# Side-chain swaps in an antibody Fv against a phage head-tail connector protein

The target is a phage head-tail connector protein from Eubacteriales.

Target sequence: MELQERVKIRLSDEEVIPKDNELAEYITTATDRINLRIGTAELPECMQSIAVDVAVKLVRRKYYEGIASEGADTLSTSFVANVLAEYESEFEQYLKNANKRVVKFL

Starting Fv, with heavy (HC) and light (LC) chains each numbered sequentially: VH: QVQLVQSGAEVKKPGASVKVSCKASGYTFTSYKLHWVRQAPGQGLEWMGRINPYNGDTKYAPRLQDRVTMTRDTSTSTVYMELSSLRSEDTAVYYCARLTGLGFSNESVWGQGTTVTVSS VL: DVVMTQSPLSLPVTLGQPASISCKSSQSLLNDMGNSLLNWFQQRPGQSPRRLIYKASNRVSGVPDRFSGSGSGTDFTLKISRVEAEDVGVYYCMQSLHGPHTFGQGTRLEIK

Structure prediction before any mutation:
Amino acid sequence: MELQERVKIRLSDEEVIPKDNELAEYITTATDRINLRIGTAELPECMQSIAVDVAVKLVRRKYYEGIASEGADTLSTSFVANVLAEYESEFEQYLKNANKRVVKFL
Amino acid sequence: QVQLVQSGAEVKKPGASVKVSCKASGYTFTSYKLHWVRQAPGQGLEWMGRINPYNGDTKYAPRLQDRVTMTRDTSTSTVYMELSSLRSEDTAVYYCARLTGLGFSNESVWGQGTTVTVSS
Amino acid sequence: DVVMTQSPLSLPVTLGQPASISCKSSQSLLNDMGNSLLNWFQQRPGQSPRRLIYKASNRVSGVPDRFSGSGSGTDFTLKISRVEAEDVGVYYCMQSLHGPHTFGQGTRLEIK
């Protein structure tokens, strides 16, 4: 199932209907920031649930934090960083496992 | 400025159908779900269902799902609720509602209500 | 369907005194963000309902601060710290997590 469909399922009971291009932007933001944090070019399959979680929280924060202007791009770097911080232990475990694999390859 | 304006009162006989309209203005119609809630005389509120005006997807209360149809017309920013096989117990005020907004203004917006009377 | 049970169903109150309305849900209303999707509505005589509280405890803009909501999961309370004459009406809780959305039976608040 594509990440955008997973996000839509999570949001199906919300009163606000994000536009498809808005969801794609949030998903791109989530995946790009995770890839940057864990040093990957493409989102690993094991990170897909985290990317969905982050995207859902970004949509819900826009709804809950009271952004007055519809259509404005209002994702702040600090907000995205705060959401990603909730998953720091998972990112650290990923990096620890990746280092073990590099050592074993030799 | 946000408004939901409903069609006028209707009197129907048992077995007929009624179609109530709800025109939205003052906000982006396709960004919010719209709900239908009815209230029989002297009774509480009963949720009937809701429509996603972006894609037309609907969910109905199970008690009503065989008789209720909700549609929308995005070109006129209008939602319709049709209730078929009317009975006297369908006599009620029918409301459309947007239950929340974005941001600082999180108020619900309700239509003025449409009285439907089912009598022989 | 999720059953919402309000108590009391009739609530006579002296002006200036507090009022408290209970709402219980047959299922948890917690979403995956830890918010309880429980709403409180007020319907004044002859008017459309209006929402007072969303997510159990958040007051809608323009609602007087004498209204407060509390609770989580399955047990919720609406409180009015000092009842005023304009508070007369019927109060409904509504859950918006599960389909179909369901209302409590309503609590009629009257001034005695």

Every complex described here is a computed model, and every binding outcome is a prediction drawn from such models rather than a measurement.

## 1. HC H35->Y

The first mutant puts tyrosine in place of HC H35, a CDR-H1 residue that hydrogen-bonds to target E15 and rests against it. The result is a predicted loss. No reliable pose emerges, but the larger ring plausibly crowds the glutamate.

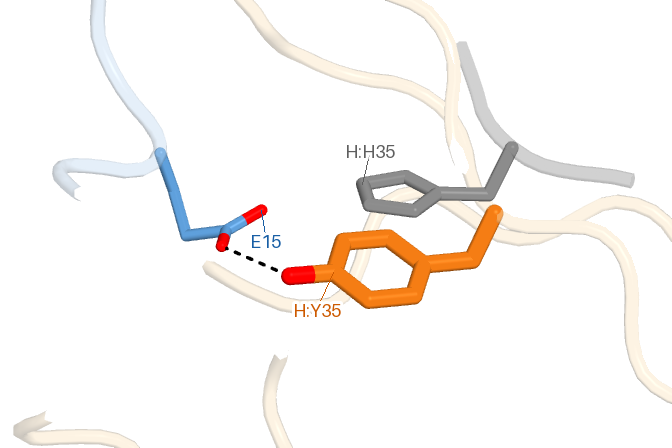
HC H35->Y beside target E15, with the old side chain gray, the new one orange and the target blue. In every panel, a dashed line is a polar contact in that particular model; the description keeps to bonds found in a majority of the models.

## 2. HC S31->H and LC D32->S

In CDR-H1, HC S31 shares a backbone hydrogen bond with target I17, while in CDR-L1, LC D32 forms salt bridges with target R10 and R60. Swapping both brings a predicted loss, and the mutant cannot be placed with confidence. Removing the negative charge or adding bulk at HC 31 could each be responsible.

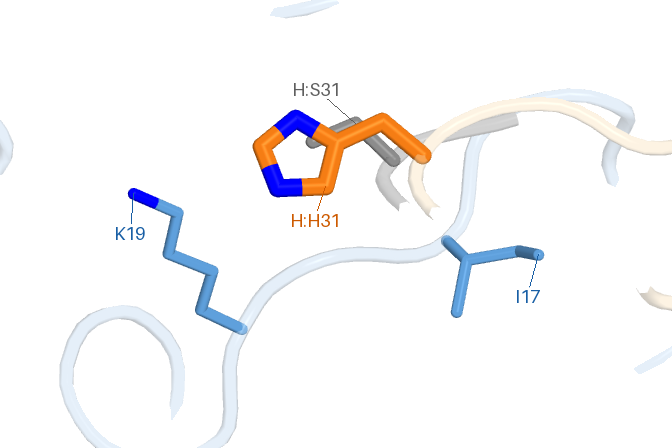
HC S31->H with target I17 and K19.

## 3. HC K33->Q

HC K33, in CDR-H1, hydrogen-bonds to the backbone of target S12 and E14, pairs its own backbone with that of E15, and lies against I17. Glutamine gives a predicted gain, and this mutant becomes the parent sequence.

HC Q33 keeps those contacts and also packs against target E15. Nearby, HC R50 gains a hydrogen bond to the target S12 backbone, and HC K59 meets target D13. Although this target loop is acidic, the hydrogen-bond partners here are backbone atoms, which a neutral amide may satisfy without the cost of burying a charge.

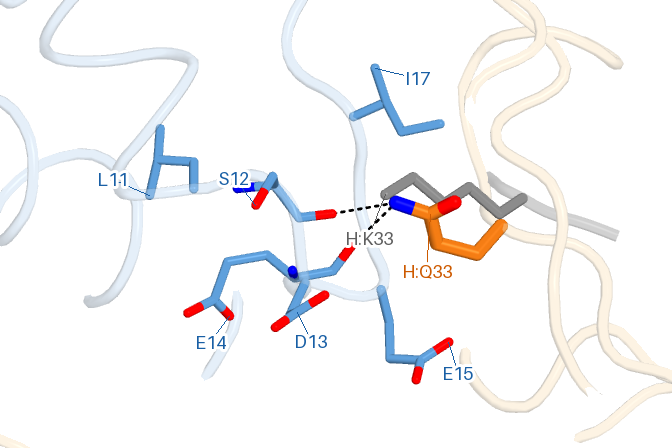
HC K33->Q with target L11 through E15 and I17.

## 4. HC L102->Y

This swap introduces an aromatic ring in CDR-H3, where HC L102 touches target V16 and Y63. Predicted binding is essentially unchanged, so the parent sequence stays. Tyrosine reaches the same residues, suggesting that its ring and hydroxyl add little to what leucine provides.

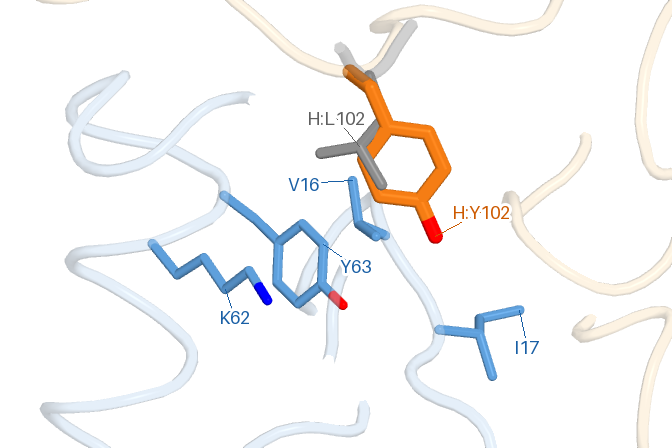
HC L102->Y with target V16, I17, K62 and Y63.

## 5. LC H101->R

LC H101, in CDR-L3, only grazes target E15. A predicted gain follows its replacement by arginine, which is carried forward.

LC R101 forms a salt bridge with target E15 and a hydrogen bond to the D13 backbone, while HC K59 loses its contact with target D13. The longer, positively charged side chain probably spans a gap that histidine cannot, pairing directly with a carboxylate.

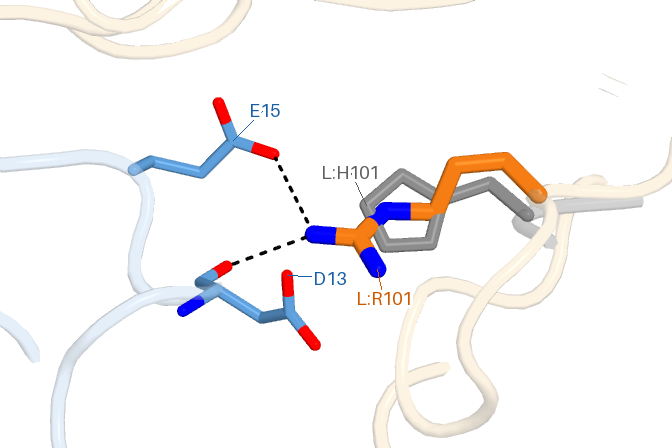
LC H101->R with target D13 and E15.

## 6. HC L102->Y

Tyrosine replaces HC L102 again, now in a parent sequence where the leucine has no persistent target contact. There is neither a predicted gain nor a loss, and leucine is retained. The tyrosine likewise finds no lasting partner, which may explain the tie.

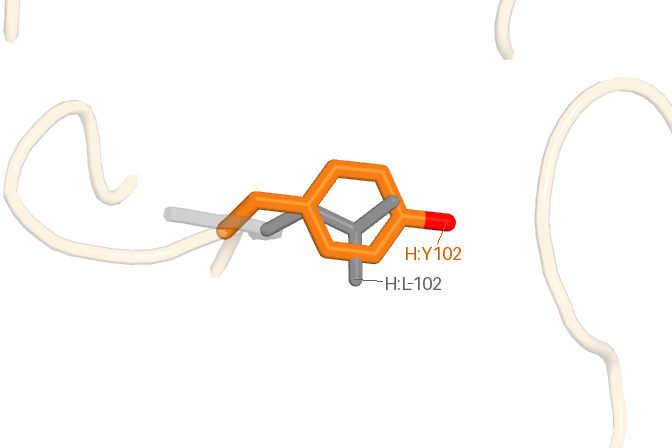
HC L102->Y, with no target residue near enough to be drawn.

## 7. HC S31->L

Here HC S31, bonded through its backbone to target I17, is swapped alone. Leucine produces a predicted loss. The backbone bond survives and the new side chain touches target V16, so the contacts do not explain the result. One possibility is that bulk fits poorly beside this loop.

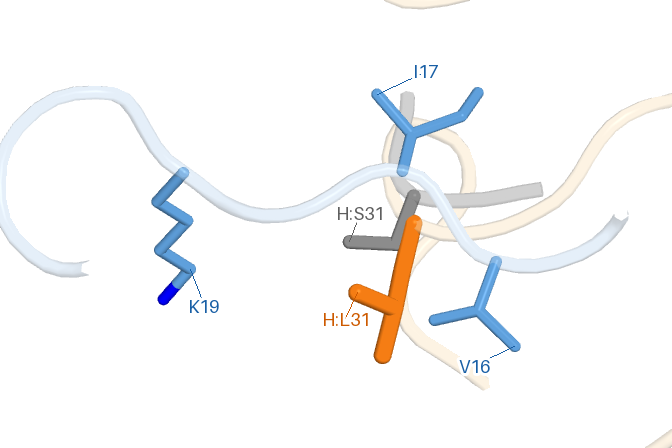
HC S31->L with target V16, I17 and K19.

## 8. HC Q33->R

Arginine replaces HC Q33, which hydrogen-bonds to the target backbone at S12, E14 and E15 and packs against E15 and I17. The predicted loss is large.

HC R33 keeps the hydrogen bonds, adds another to the target L11 backbone, and lies against S12, E14 and I17. HC K59 regains target D13, but LC M33 parts from target R60. The cost of confining a bulky, charged group likely outweighs the added contacts, consistent with glutamine's advantage over lysine.

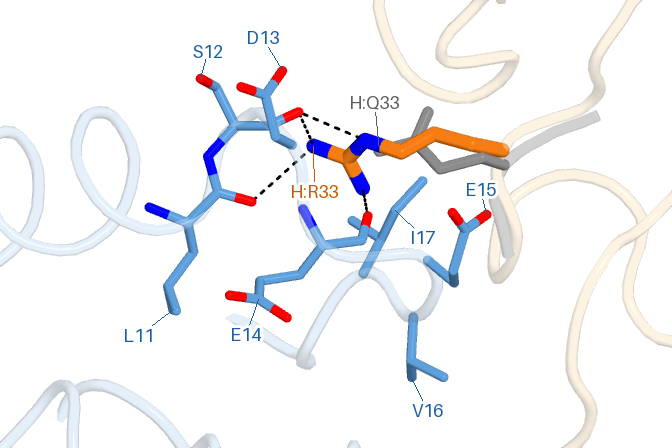
HC Q33->R with target L11 through I17.

## 9. HC S31->G

Glycine removes the side chain of HC S31, whose contact is the backbone bond to target I17. The prediction holds level, and serine stays. The bond persists with glycine, and the comparison with leucine suggests that small size matters more here than the hydroxyl does.

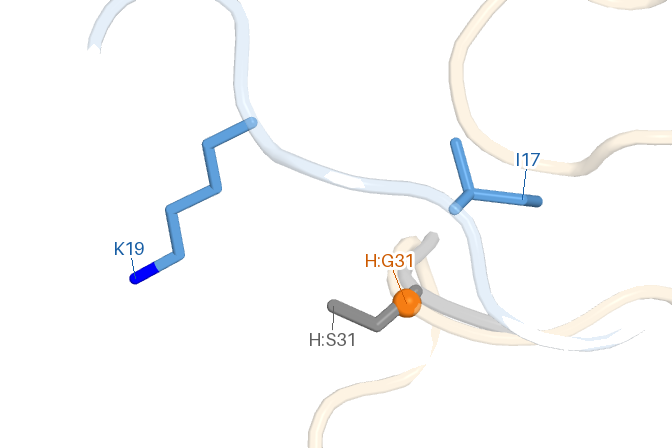
HC S31->G with target I17 and K19.

## 10. HC N52->D

HC N52, in CDR-H2, sits against target I17, and aspartate offers nearly the same shape with a negative charge. This mutant shows a large predicted loss and has no dependable pose. A carboxylate may be poorly tolerated beside a hydrophobic residue on an already acidic stretch of the target.

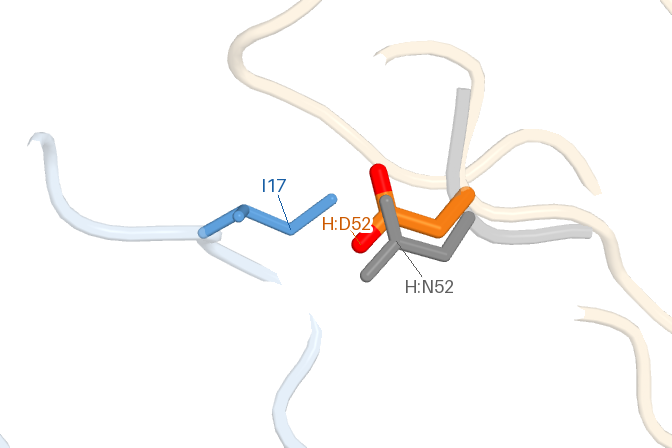
HC N52->D with target I17, the mutant laid onto the earlier design's pose.

## 11. HC Q33->L and LC N35->Y

HC Q33 bonds to the backbone of target S12, E14 and E15 and touches I17, while LC N35, in CDR-L1, hydrogen-bonds to target E65. Together the swaps yield a predicted gain, and both enter the parent sequence.

HC L33 gives up the side-chain hydrogen bonds but keeps the backbone pairing with target E15 and packs along D13, E14, E15 and I17. LC Y35 still bonds to target E65 and now rests against Y64 and E65. Packing also appears between HC L102 and target Y64, HC F104 and target Y63, and LC D32 and target R60, while HC T100 eases away from target E15. A closer fit across the loop and helix may explain the gain, though neither swap can be credited alone.

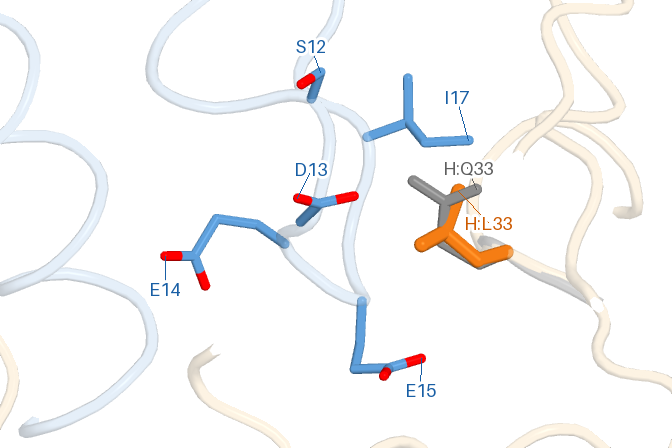
HC Q33->L with target S12 through E15 and I17.

## 12. HC T100->S

Serine trims a methyl group from HC T100, a CDR-H3 residue now only brushing target E15 and V16. Predicted binding is much the same, and the swap is not kept. HC S100 still grazes target E15, so the methyl seems dispensable. HC G103 gains a backbone bond with target Y63 and HC F104 reaches target K62, without evident benefit.

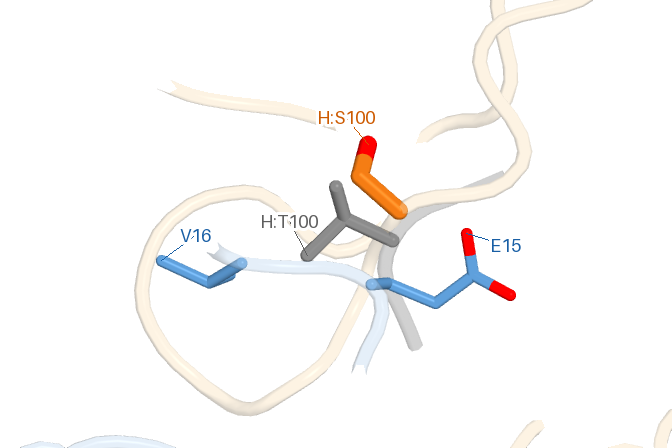
HC T100->S with target E15 and V16.

## 13. HC Y54->K and HC L102->Y

HC Y54, in CDR-H2, makes only glancing contact with target I17 and D20, whereas HC L102 now packs against target V16, Y63 and Y64. The pair is neutral in the prediction, leaving the parent sequence in place.

HC K54 touches target I17, bonds to the P18 backbone and forms a salt bridge with D20. HC Y102 has no stable contact, and LC D32 loses its packing against target R60. These changes may cancel, but the lysine is not tested alone.

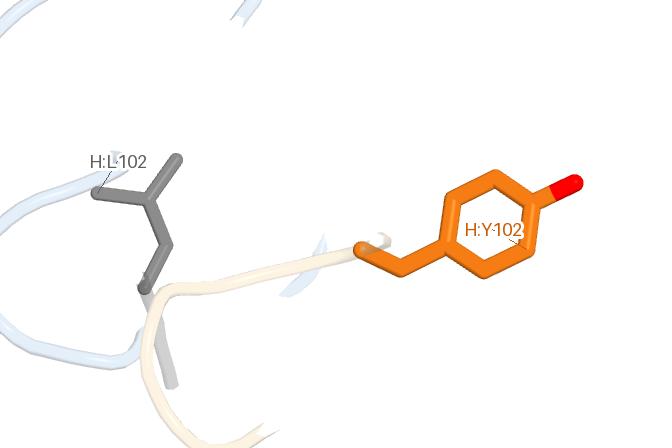
HC L102->Y, with the old binder laid onto the new pose and no target residue near enough to be drawn.

## 14. HC H35->Y

Tyrosine again replaces HC H35, which still hydrogen-bonds to target E15 in the current parent sequence. A large predicted loss results, once more without a trustworthy pose. Losses in both backgrounds suggest that the space beside the glutamate suits histidine's size and bonding geometry.

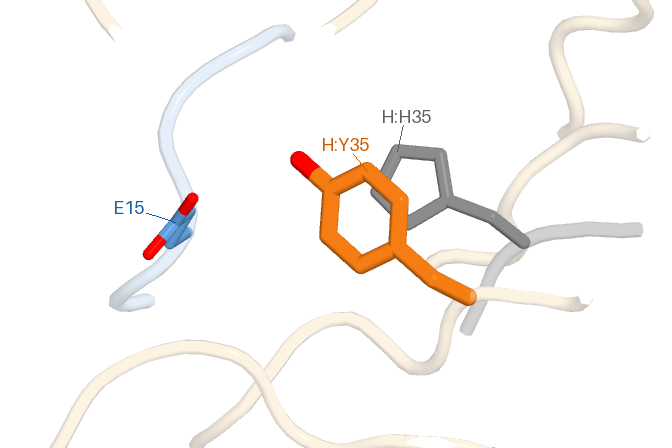
HC H35->Y with target E15.

## 15. HC L33->K and HC L102->N

This mutant makes two leucines polar: HC L33, which lines target D13, E14, E15 and I17, and HC L102, which meets target V16, Y63 and Y64. The outcome is a predicted loss.

HC K33 recovers the hydrogen bonds to the target S12 and E14 backbone, but HC N102 holds no consistent contact, and HC R50 loses a salt bridge with target D13. New packing of HC H35 on target E15 and HC F104 on target G66 does not compensate. Restored charge at HC 33 and reduced hydrophobic contact at HC 102 are both plausible causes.

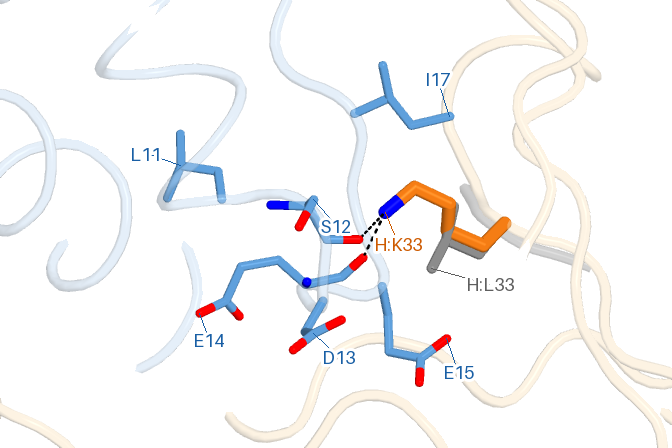
HC L33->K with target L11 through E15 and I17.

## The final design and what the target favors

The best design is mutant 11: VH: QVQLVQSGAEVKKPGASVKVSCKASGYTFTSYLLHWVRQAPGQGLEWMGRINPYNGDTKYAPRLQDRVTMTRDTSTSTVYMELSSLRSEDTAVYYCARLTGLGFSNESVWGQGTTVTVSS VL: DVVMTQSPLSLPVTLGQPASISCKSSQSLLNDMGYSLLNWFQQRPGQSPRRLIYKASNRVSGVPDRFSGSGSGTDFTLKISRVEAEDVGVYYCMQSLHGPRTFGQGTRLEIK

It differs from the start by HC K33->L, LC N35->Y and LC H101->R. Its overall predicted gain is large, and its interface is modeled with moderate confidence.

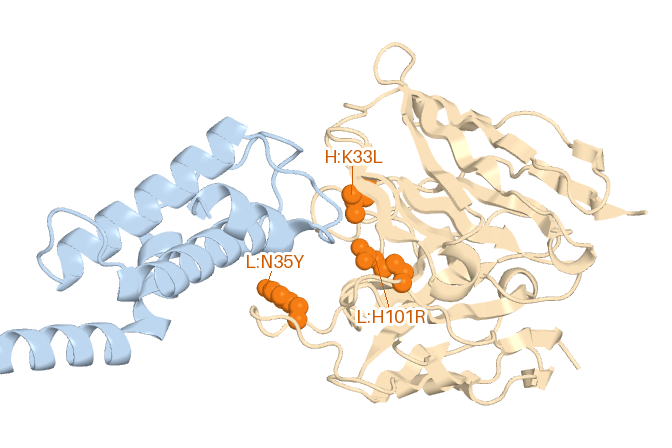
The final complex, with the target pale blue, the binder pale orange and side chains that differ from the start as orange spheres.

Along the target loop from D13 to I17, the predictions favor positive charge where it meets a carboxylate: LC R101 at target E15, and HC R50 and K59 at target D13, although the latter two are not varied. They favor histidine at HC 35 for bonding to target E15, neutral asparagine at HC 52 beside target I17, and a small residue at HC 31. HC 33, lying along the loop's backbone, does best uncharged, as glutamine or, together with LC Y35, as leucine.

At the target helix from K57 to E65, the favored design offers aromatic and hydrophobic surface through LC M33, Y35 and L37 and HC L102 and F104, with acidic LC D32 facing target R60. Serine at HC 100 and tyrosine at HC 102 are tolerated without benefit. The predictions argue against bulk at HC 31, tyrosine at HC 35, a negative charge at HC 52, and long, positively charged side chains at HC 33.